Mutating a nanobody against a Flavobacteriaceae tRNA and rRNA cytosine-C5-methylase

The starting design was a nanobody that lay against a helical face of a tRNA and rRNA cytosine-C5-methylase from Flavobacteriaceae, possibly just one domain of the enzyme. All structures and outcomes here were computed, and none was tested at the bench.

Target sequence: MRFHHNLVQATVDALHNIFNDGKYADQAIQKILKRDTRWGSRDRGFIAETTYDIVRYKRLYAEIANVHEPFKPVDLWRMTAVWIVLKGHAVLHGKNITILLNDVLKVDLMS

Starting nanobody: QVQLVESGGGLVQVGGSLRLSCVVSGSDFRYPLIGWYRQAPGKRREMVADIIGPRITNYAGSVKGRFTISRDNAKKTSYLQMNNVKPEDTGVYYCRLSSYGDYWGQGTQVTVSS

The two are predicted to dock like this:
């Protein structure tokens, strides 16, 4: 599965709606998935899985990302990057995601 | 290792009902997208329905109102309830787990007869 900037941005937007606007996760994800009809099941699966897991383990991802509520967009990007690093060892691909994670987290993911 | 096994296919008369099952092993079934696809001879595989989380469902127009997708996380199973089946519902039905990876089952044959 390849990761694209737009899928991470969609996840960040869903998380913003949930954490900052108080939307239920199902509602926020459903709304975000209407944004782009070109997204196939891999893309929709990524957005949903990242969003649900970060919501479920919010304190864990915030602590690892060293961010605090209320979350700014960059904080949510960092939390999503943490998810990709922790969950992505089998499927982490996309050079764009690796470059983003290095920029946001100041770590080299290619080691 | 993720494995998907479909069951419940068979012969069903026009207007009848059939329930397909997809048992998933080797993954966290709780949040991944799970979908049902079908392929008739000589045609491309097409999406029939999918479900994200507990309630986010999506259906092909040709089956909306007749088919219902569901999941039981305790049994790691997705169901496709097929009601009021038509001849054009004939084909091999596959489940697909679109999570961090992308996984397909081997398929189960559904044949609709008059």

Numbering is sequential along each chain, with no antibody scheme. In CDR1, the binder's L33 rested on target S41 and R44. In CDR2, D50 and R55 formed salt bridges with target R44 and D26, while I56 lay on target D26, I29 and Q30. In CDR3, D102 paired with target R42, and Y100 reached target W83, K87 and V91. Binder R30 and R96 sat near like charges, target R56 and R42. This was the first working design, the one to be mutated and compared against.

I52A/G53A, in CDR2, gave a much poorer predicted binder and was dropped. Binder I52 had only grazed target L33, R44, A48 and Y52, and G53 had grazed Y52, yet the mutant could not be placed reliably. Such light contacts hardly explain this. The loop may have needed the isoleucine's bulk to hold its shape.

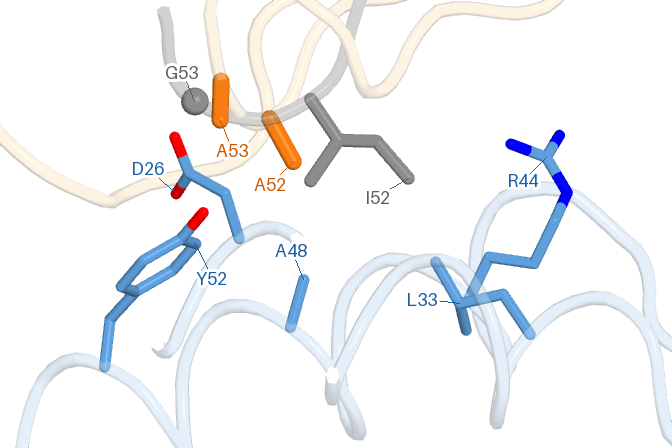
I52A/G53A near target D26, R44, A48 and Y52, with old side chains gray, new ones orange and target residues blue. In every panel, a dashed line is a polar contact in that particular model; the discussion ignores those that don't recur across predictions.

F29N/N58Y/S98Q was superior by the score and became the working design. Binder position 58, previously out of contact, now laid a tyrosine against target L33 and R44, a sensible match for a leucine and an arginine's long stem. Q98 traded the serine's hydrogen bond with target S41 for one with the R42 backbone, and rested on G45. Binder Y37 and D50 took up bonds to S41, while N29 only brushed the target. The gain cannot be assigned to any one mutation.

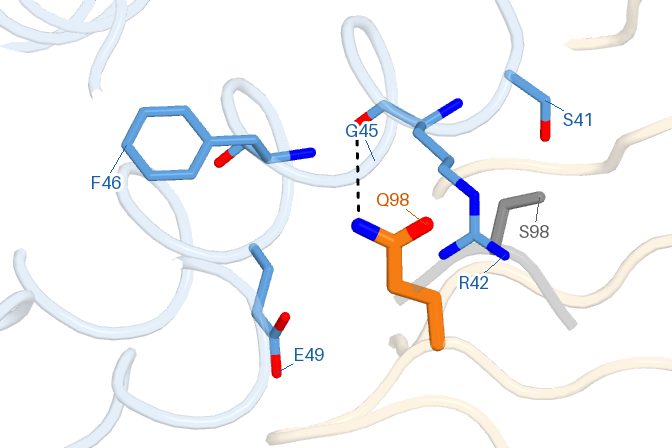
S98Q among target S41, R42, G45, F46 and E49.

D102E was predicted to stabilize the complex and was carried forward. Both acids formed a salt bridge with target R42, but glutamate's extra methylene probably let it do so more comfortably. Binder Q98 also settled against R42, and binder L33 against R44.

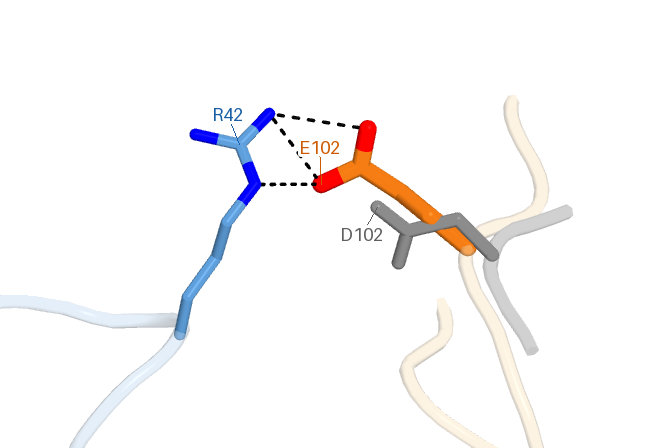
D102E beside target R42.

D50T/Y100W/E102Y was predicted to be very harmful, and no dependable pose emerged. It removed the acids that paired with target R44 and R42, along with the Y100 hydroxyl, which by now bonded to target D53. Any of these losses could have mattered.

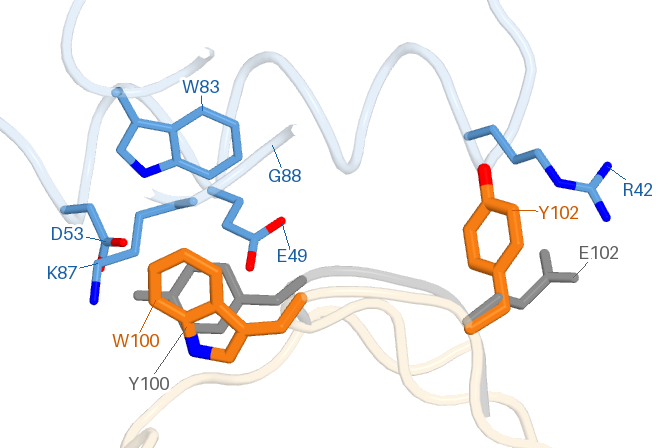
Y100W/E102Y laid onto the earlier design's pose, near target R42, E49, D53, W83 and K87.

I52Y/G53Y/Y58W was far inferior by the score. The new tyrosine at binder position 52 touched target L33, R44, G45 and A48 and hydrogen bonded to R44, and W58 extended to target K34. Meanwhile binder L33 lost its hold on R44 and G45. The big rings may have gained their contacts by crowding out a better fit.

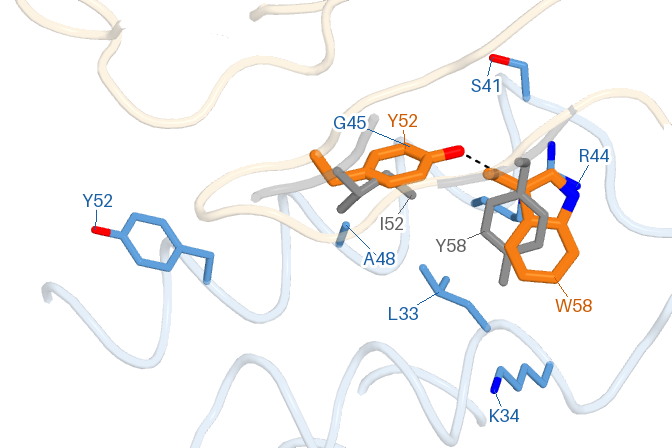
I52Y/Y58W with target L33, K34, R44, G45 and A48.

I52L alone was predicted to destabilize the complex severely. Leucine kept the contact with target R44 and added A48, while binder L33 came off R44. That shuffle does not account for so large a drop. Since the two residues are isomers, shape is the likely issue, perhaps isoleucine's branching close to the backbone.

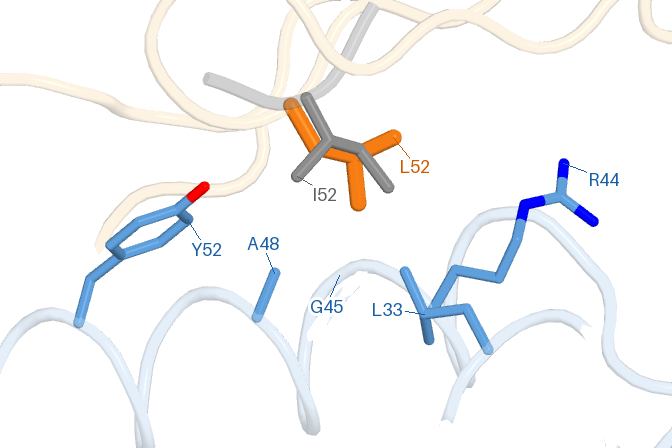
I52L near target L33, R44, A48 and Y52.

P32Y/S99M/Y100Q was predicted to be harmless but no improvement, so the working design stood. Q100 kept the backbone hydrogen bond to target E49 and the contact with K87, but gave up W83 and D53. Binder Y32 newly leaned on E49, which may have compensated, and M99 stayed as peripheral as the serine had been.

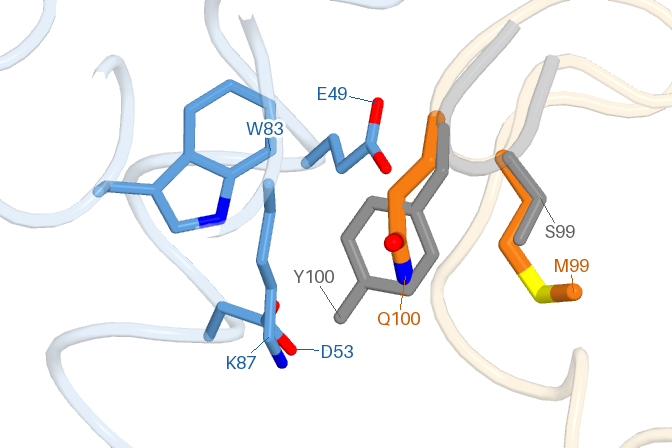
Y100Q/S99M near target E49, D53, W83 and K87.

P54E/Y58N/E102D made a far poorer predicted binder, with no clear docking position. It reversed two earlier mutations, removing the ring on target L33 and R44 and shortening the acid at target R42. It also put a negative charge where binder P54 had touched target D26, so repulsion may have contributed.

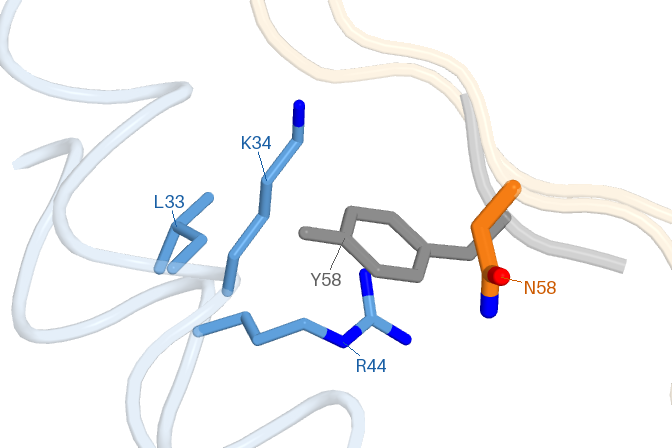
Y58N beside target L33, K34 and R44.

R30W, in CDR1, was about level by the score and was not adopted. The arginine had only skimmed target R56, and the tryptophan found no lasting partner. Removing a positive charge near another one bought nothing, presumably because this position lay at the rim.

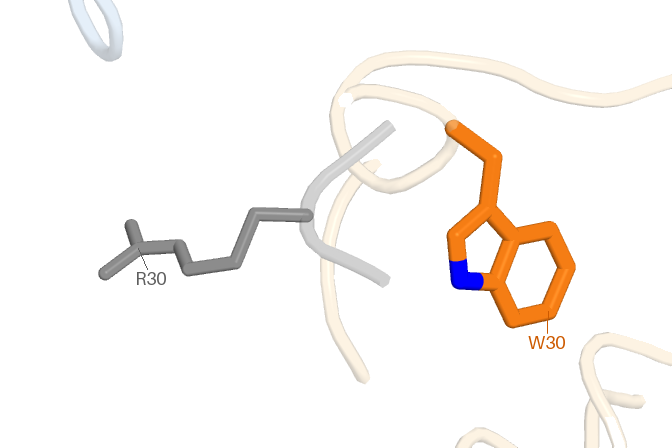
R30W with the old binder laid onto the new pose, and no target residue close enough to draw.

Q98E was predicted to be strongly harmful. Glutamine had hydrogen bonded to the backbone of target R42 and rested on R42 and G45. Glutamate lost all of that and brought its charge near target E49. It has nearly the same shape but cannot donate a hydrogen bond, so this spot appeared to need a neutral donor, as the original serine also was.

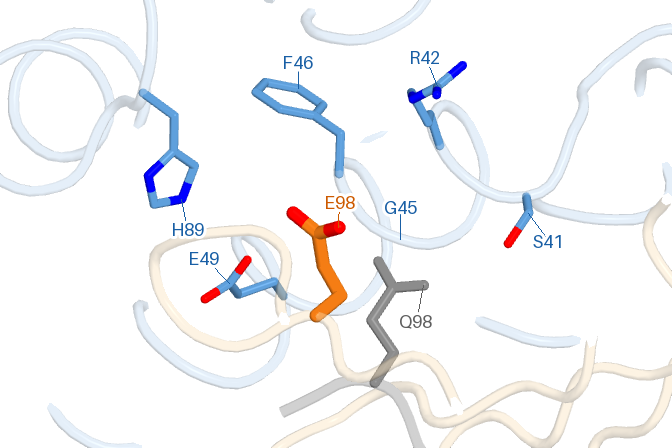
Q98E among target S41, R42, G45 and E49.

D50N/I52D/I56F was greatly inferior by the score and had no trustworthy pose. It neutralized the partner of target R44, put a charge at the hydrophobic binder position 52, and replaced the isoleucine on target I29 and Q30 with a larger ring. These effects could not be separated.

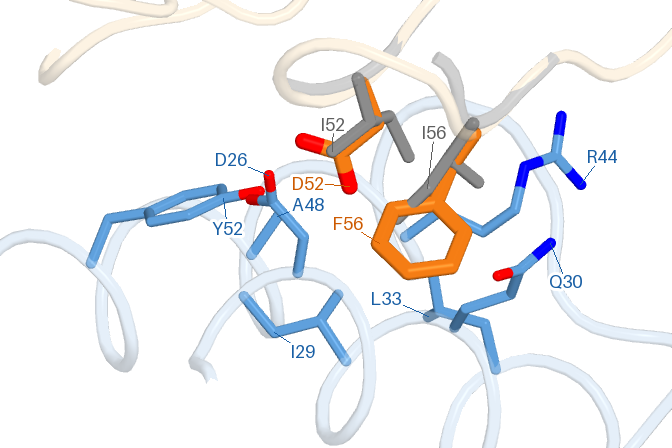
I56F/I52D laid onto the earlier design's pose, near target I29, Q30, R44 and A48.

G53S/S99K produced a better predicted binder and became the working design. Where glycine had merely brushed target Y52, serine hydrogen bonded to target D26, and binder I52 shifted from R44 toward A48. K99 made only glancing contact with target E49, though their opposite charges may have helped. The serine bond is the more visible explanation, but neither mutation was tried alone.

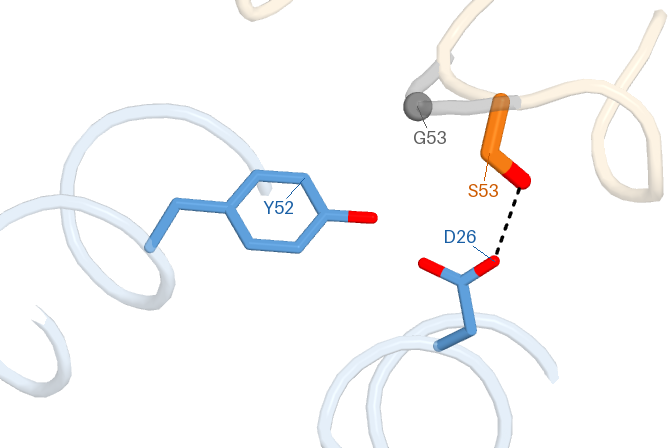
G53S with target D26 and Y52.

S53K/Y100Q/E102Q was predicted to destabilize the complex greatly. K53 lay against target D26 and Y52 without the serine's hydrogen bond, and Q100 again let go of target D53 and W83. Q102 touched target R42 but could not form a salt bridge, and binder Q98 slipped off R42 too. Since Y100Q had been tolerated in other company, the losses at D26 and R42 are the likelier causes.

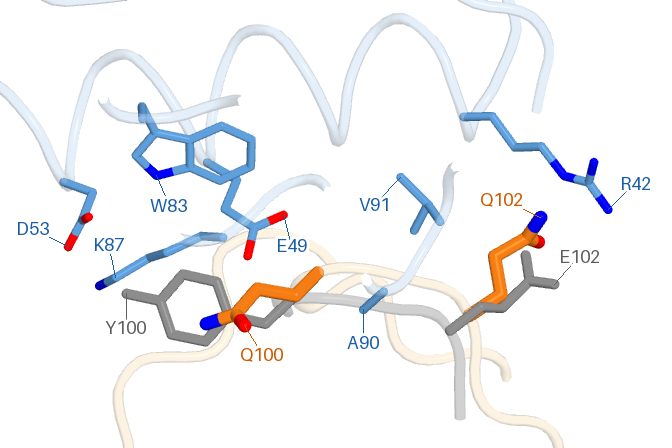
Y100Q/E102Q near target R42, E49, D53, W83 and K87.

P32V/I52M was a much poorer predicted binder whose placement was uncertain. Binder P32 had been resting on target E49, and I52 on target A48 and Y52. Position 32 had accepted tyrosine in an earlier combination, so suspicion falls more on swapping isoleucine for the flexible methionine.

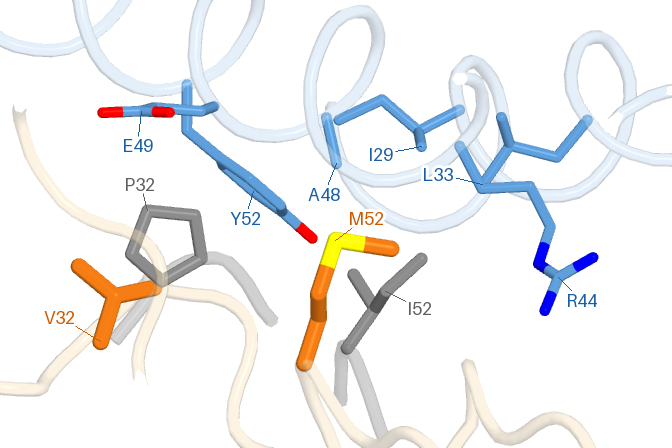
I52M/P32V near target R44, A48, E49 and Y52.

R96K/Y100W was far inferior by the score. K96 gained a hydrogen bond to target S41. W100 kept the backbone bond to target E49 but lay on L86, K87 and A90, losing W83 and the bond to D53. Glutamine had shed those contacts without an overall penalty in one design, so the indole's bulk or the lysine may have been the problem.

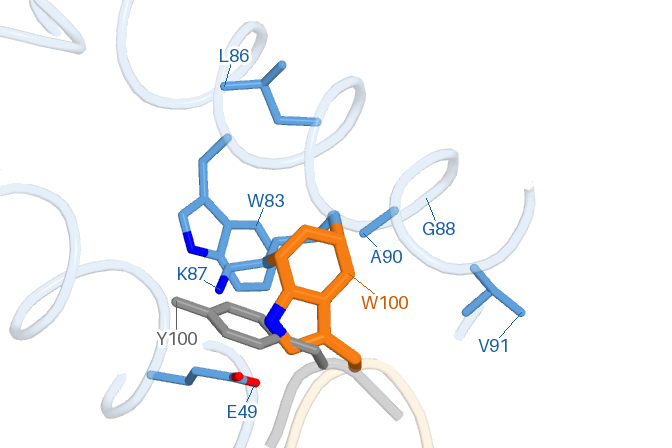
Y100W with target E49, W83, L86, K87 and A90.

D28N, in CDR1, was predicted to be harmful. Neither residue made a stable contact with the target, so the contacts offer no explanation. A weaker long-range attraction to target R56 is one possibility.

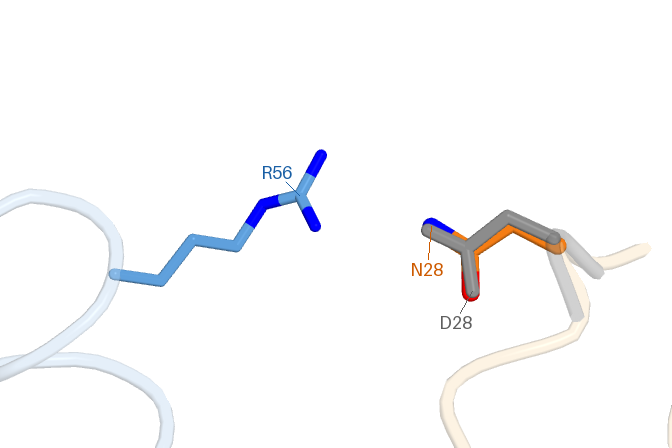
D28N with target R56.

E102W was predicted to destabilize the complex sharply. Tryptophan lay against target R42, but the salt bridge was gone, and binder Q98 lost both its packing and its backbone bond there. The acid may have been holding R42 in place for the glutamine.

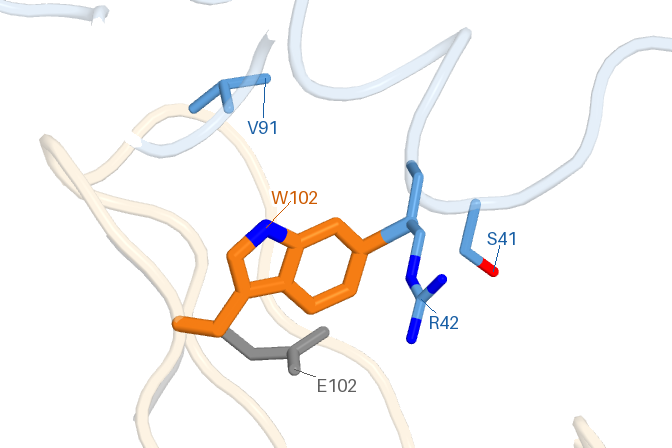
E102W near target S41, R42 and V91.

D50E/I56H gave a far poorer predicted binder, docked in a different way. E50 paired with target R56 instead of R44 and S41, and H56 moved from the target's D26, I29 and Q30 patch to Y52. Lengthening an acid had helped at position 102, but here a longer acid and a more polar neighbor together failed to preserve the pose.

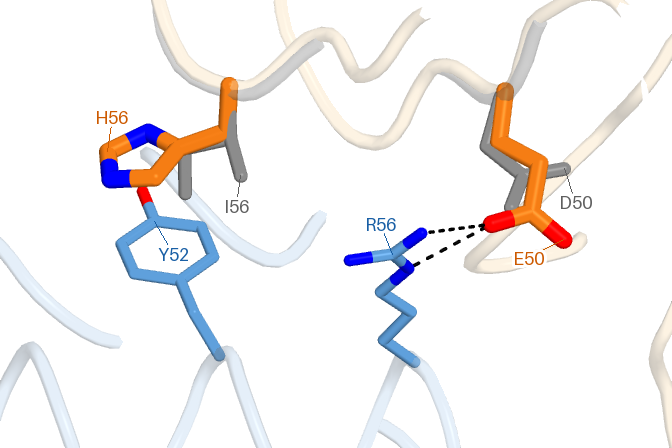
I56H/D50E near target Y52 and R56, with the old binder laid onto the new pose.

S53T/E102L was predicted to be very harmful. Threonine kept a hydroxyl yet lost the hydrogen bond to target D26, perhaps because of its extra methyl. Leucine touched target R42 with no charge to pair with it, and binder Y100 came away from target D53.

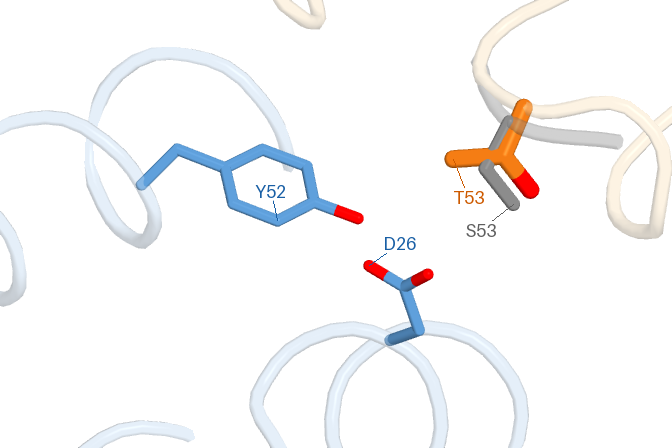
S53T beside target D26 and Y52.

The best design overall was therefore the one reached with G53S/S99K, carrying F29N/G53S/N58Y/S98Q/S99K/D102E relative to the start. It was a far better predicted binder than the starting nanobody, and its interface was modelled with confidence.

Final nanobody: QVQLVESGGGLVQVGGSLRLSCVVSGSDNRYPLIGWYRQAPGKRREMVADIISPRITYYAGSVKGRFTISRDNAKKTSYLQMNNVKPEDTGVYYCRLQKYGEYWGQGTQVTVSS

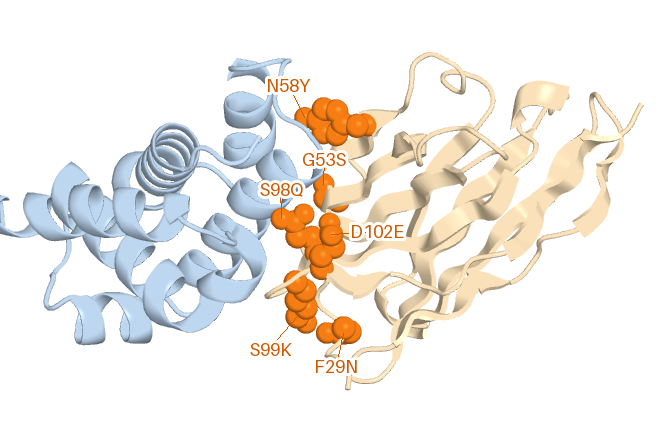
The final complex, with the target pale blue, the binder pale orange and side chains that differ from the start as orange spheres.

On this target, the predictions favored acids facing the exposed arginines: glutamate at binder position 102 for R42, and aspartate at 50 for R44, although 50 was never changed alone. They favored a neutral hydrogen bond donor at 98, with glutamine reaching the R42 backbone, and a small serine at 53 for target D26. For packing, the preferred set was isoleucine at 52 on target A48 and Y52, isoleucine at 56 on I29 and Q30, and tyrosine at 58 on L33 and R44. Tyrosine at 100 spanned target E49, D53, W83 and K87, though one design did as well without it. Binder positions 30 and 99 looked permissive. The predictions argued against an acid at 98 near target E49, an uncharged residue at 102, losing the aspartate at 28, and replacing I52, even with leucine. Larger aromatics sometimes added contacts, but no design that introduced a tryptophan was predicted to bind better.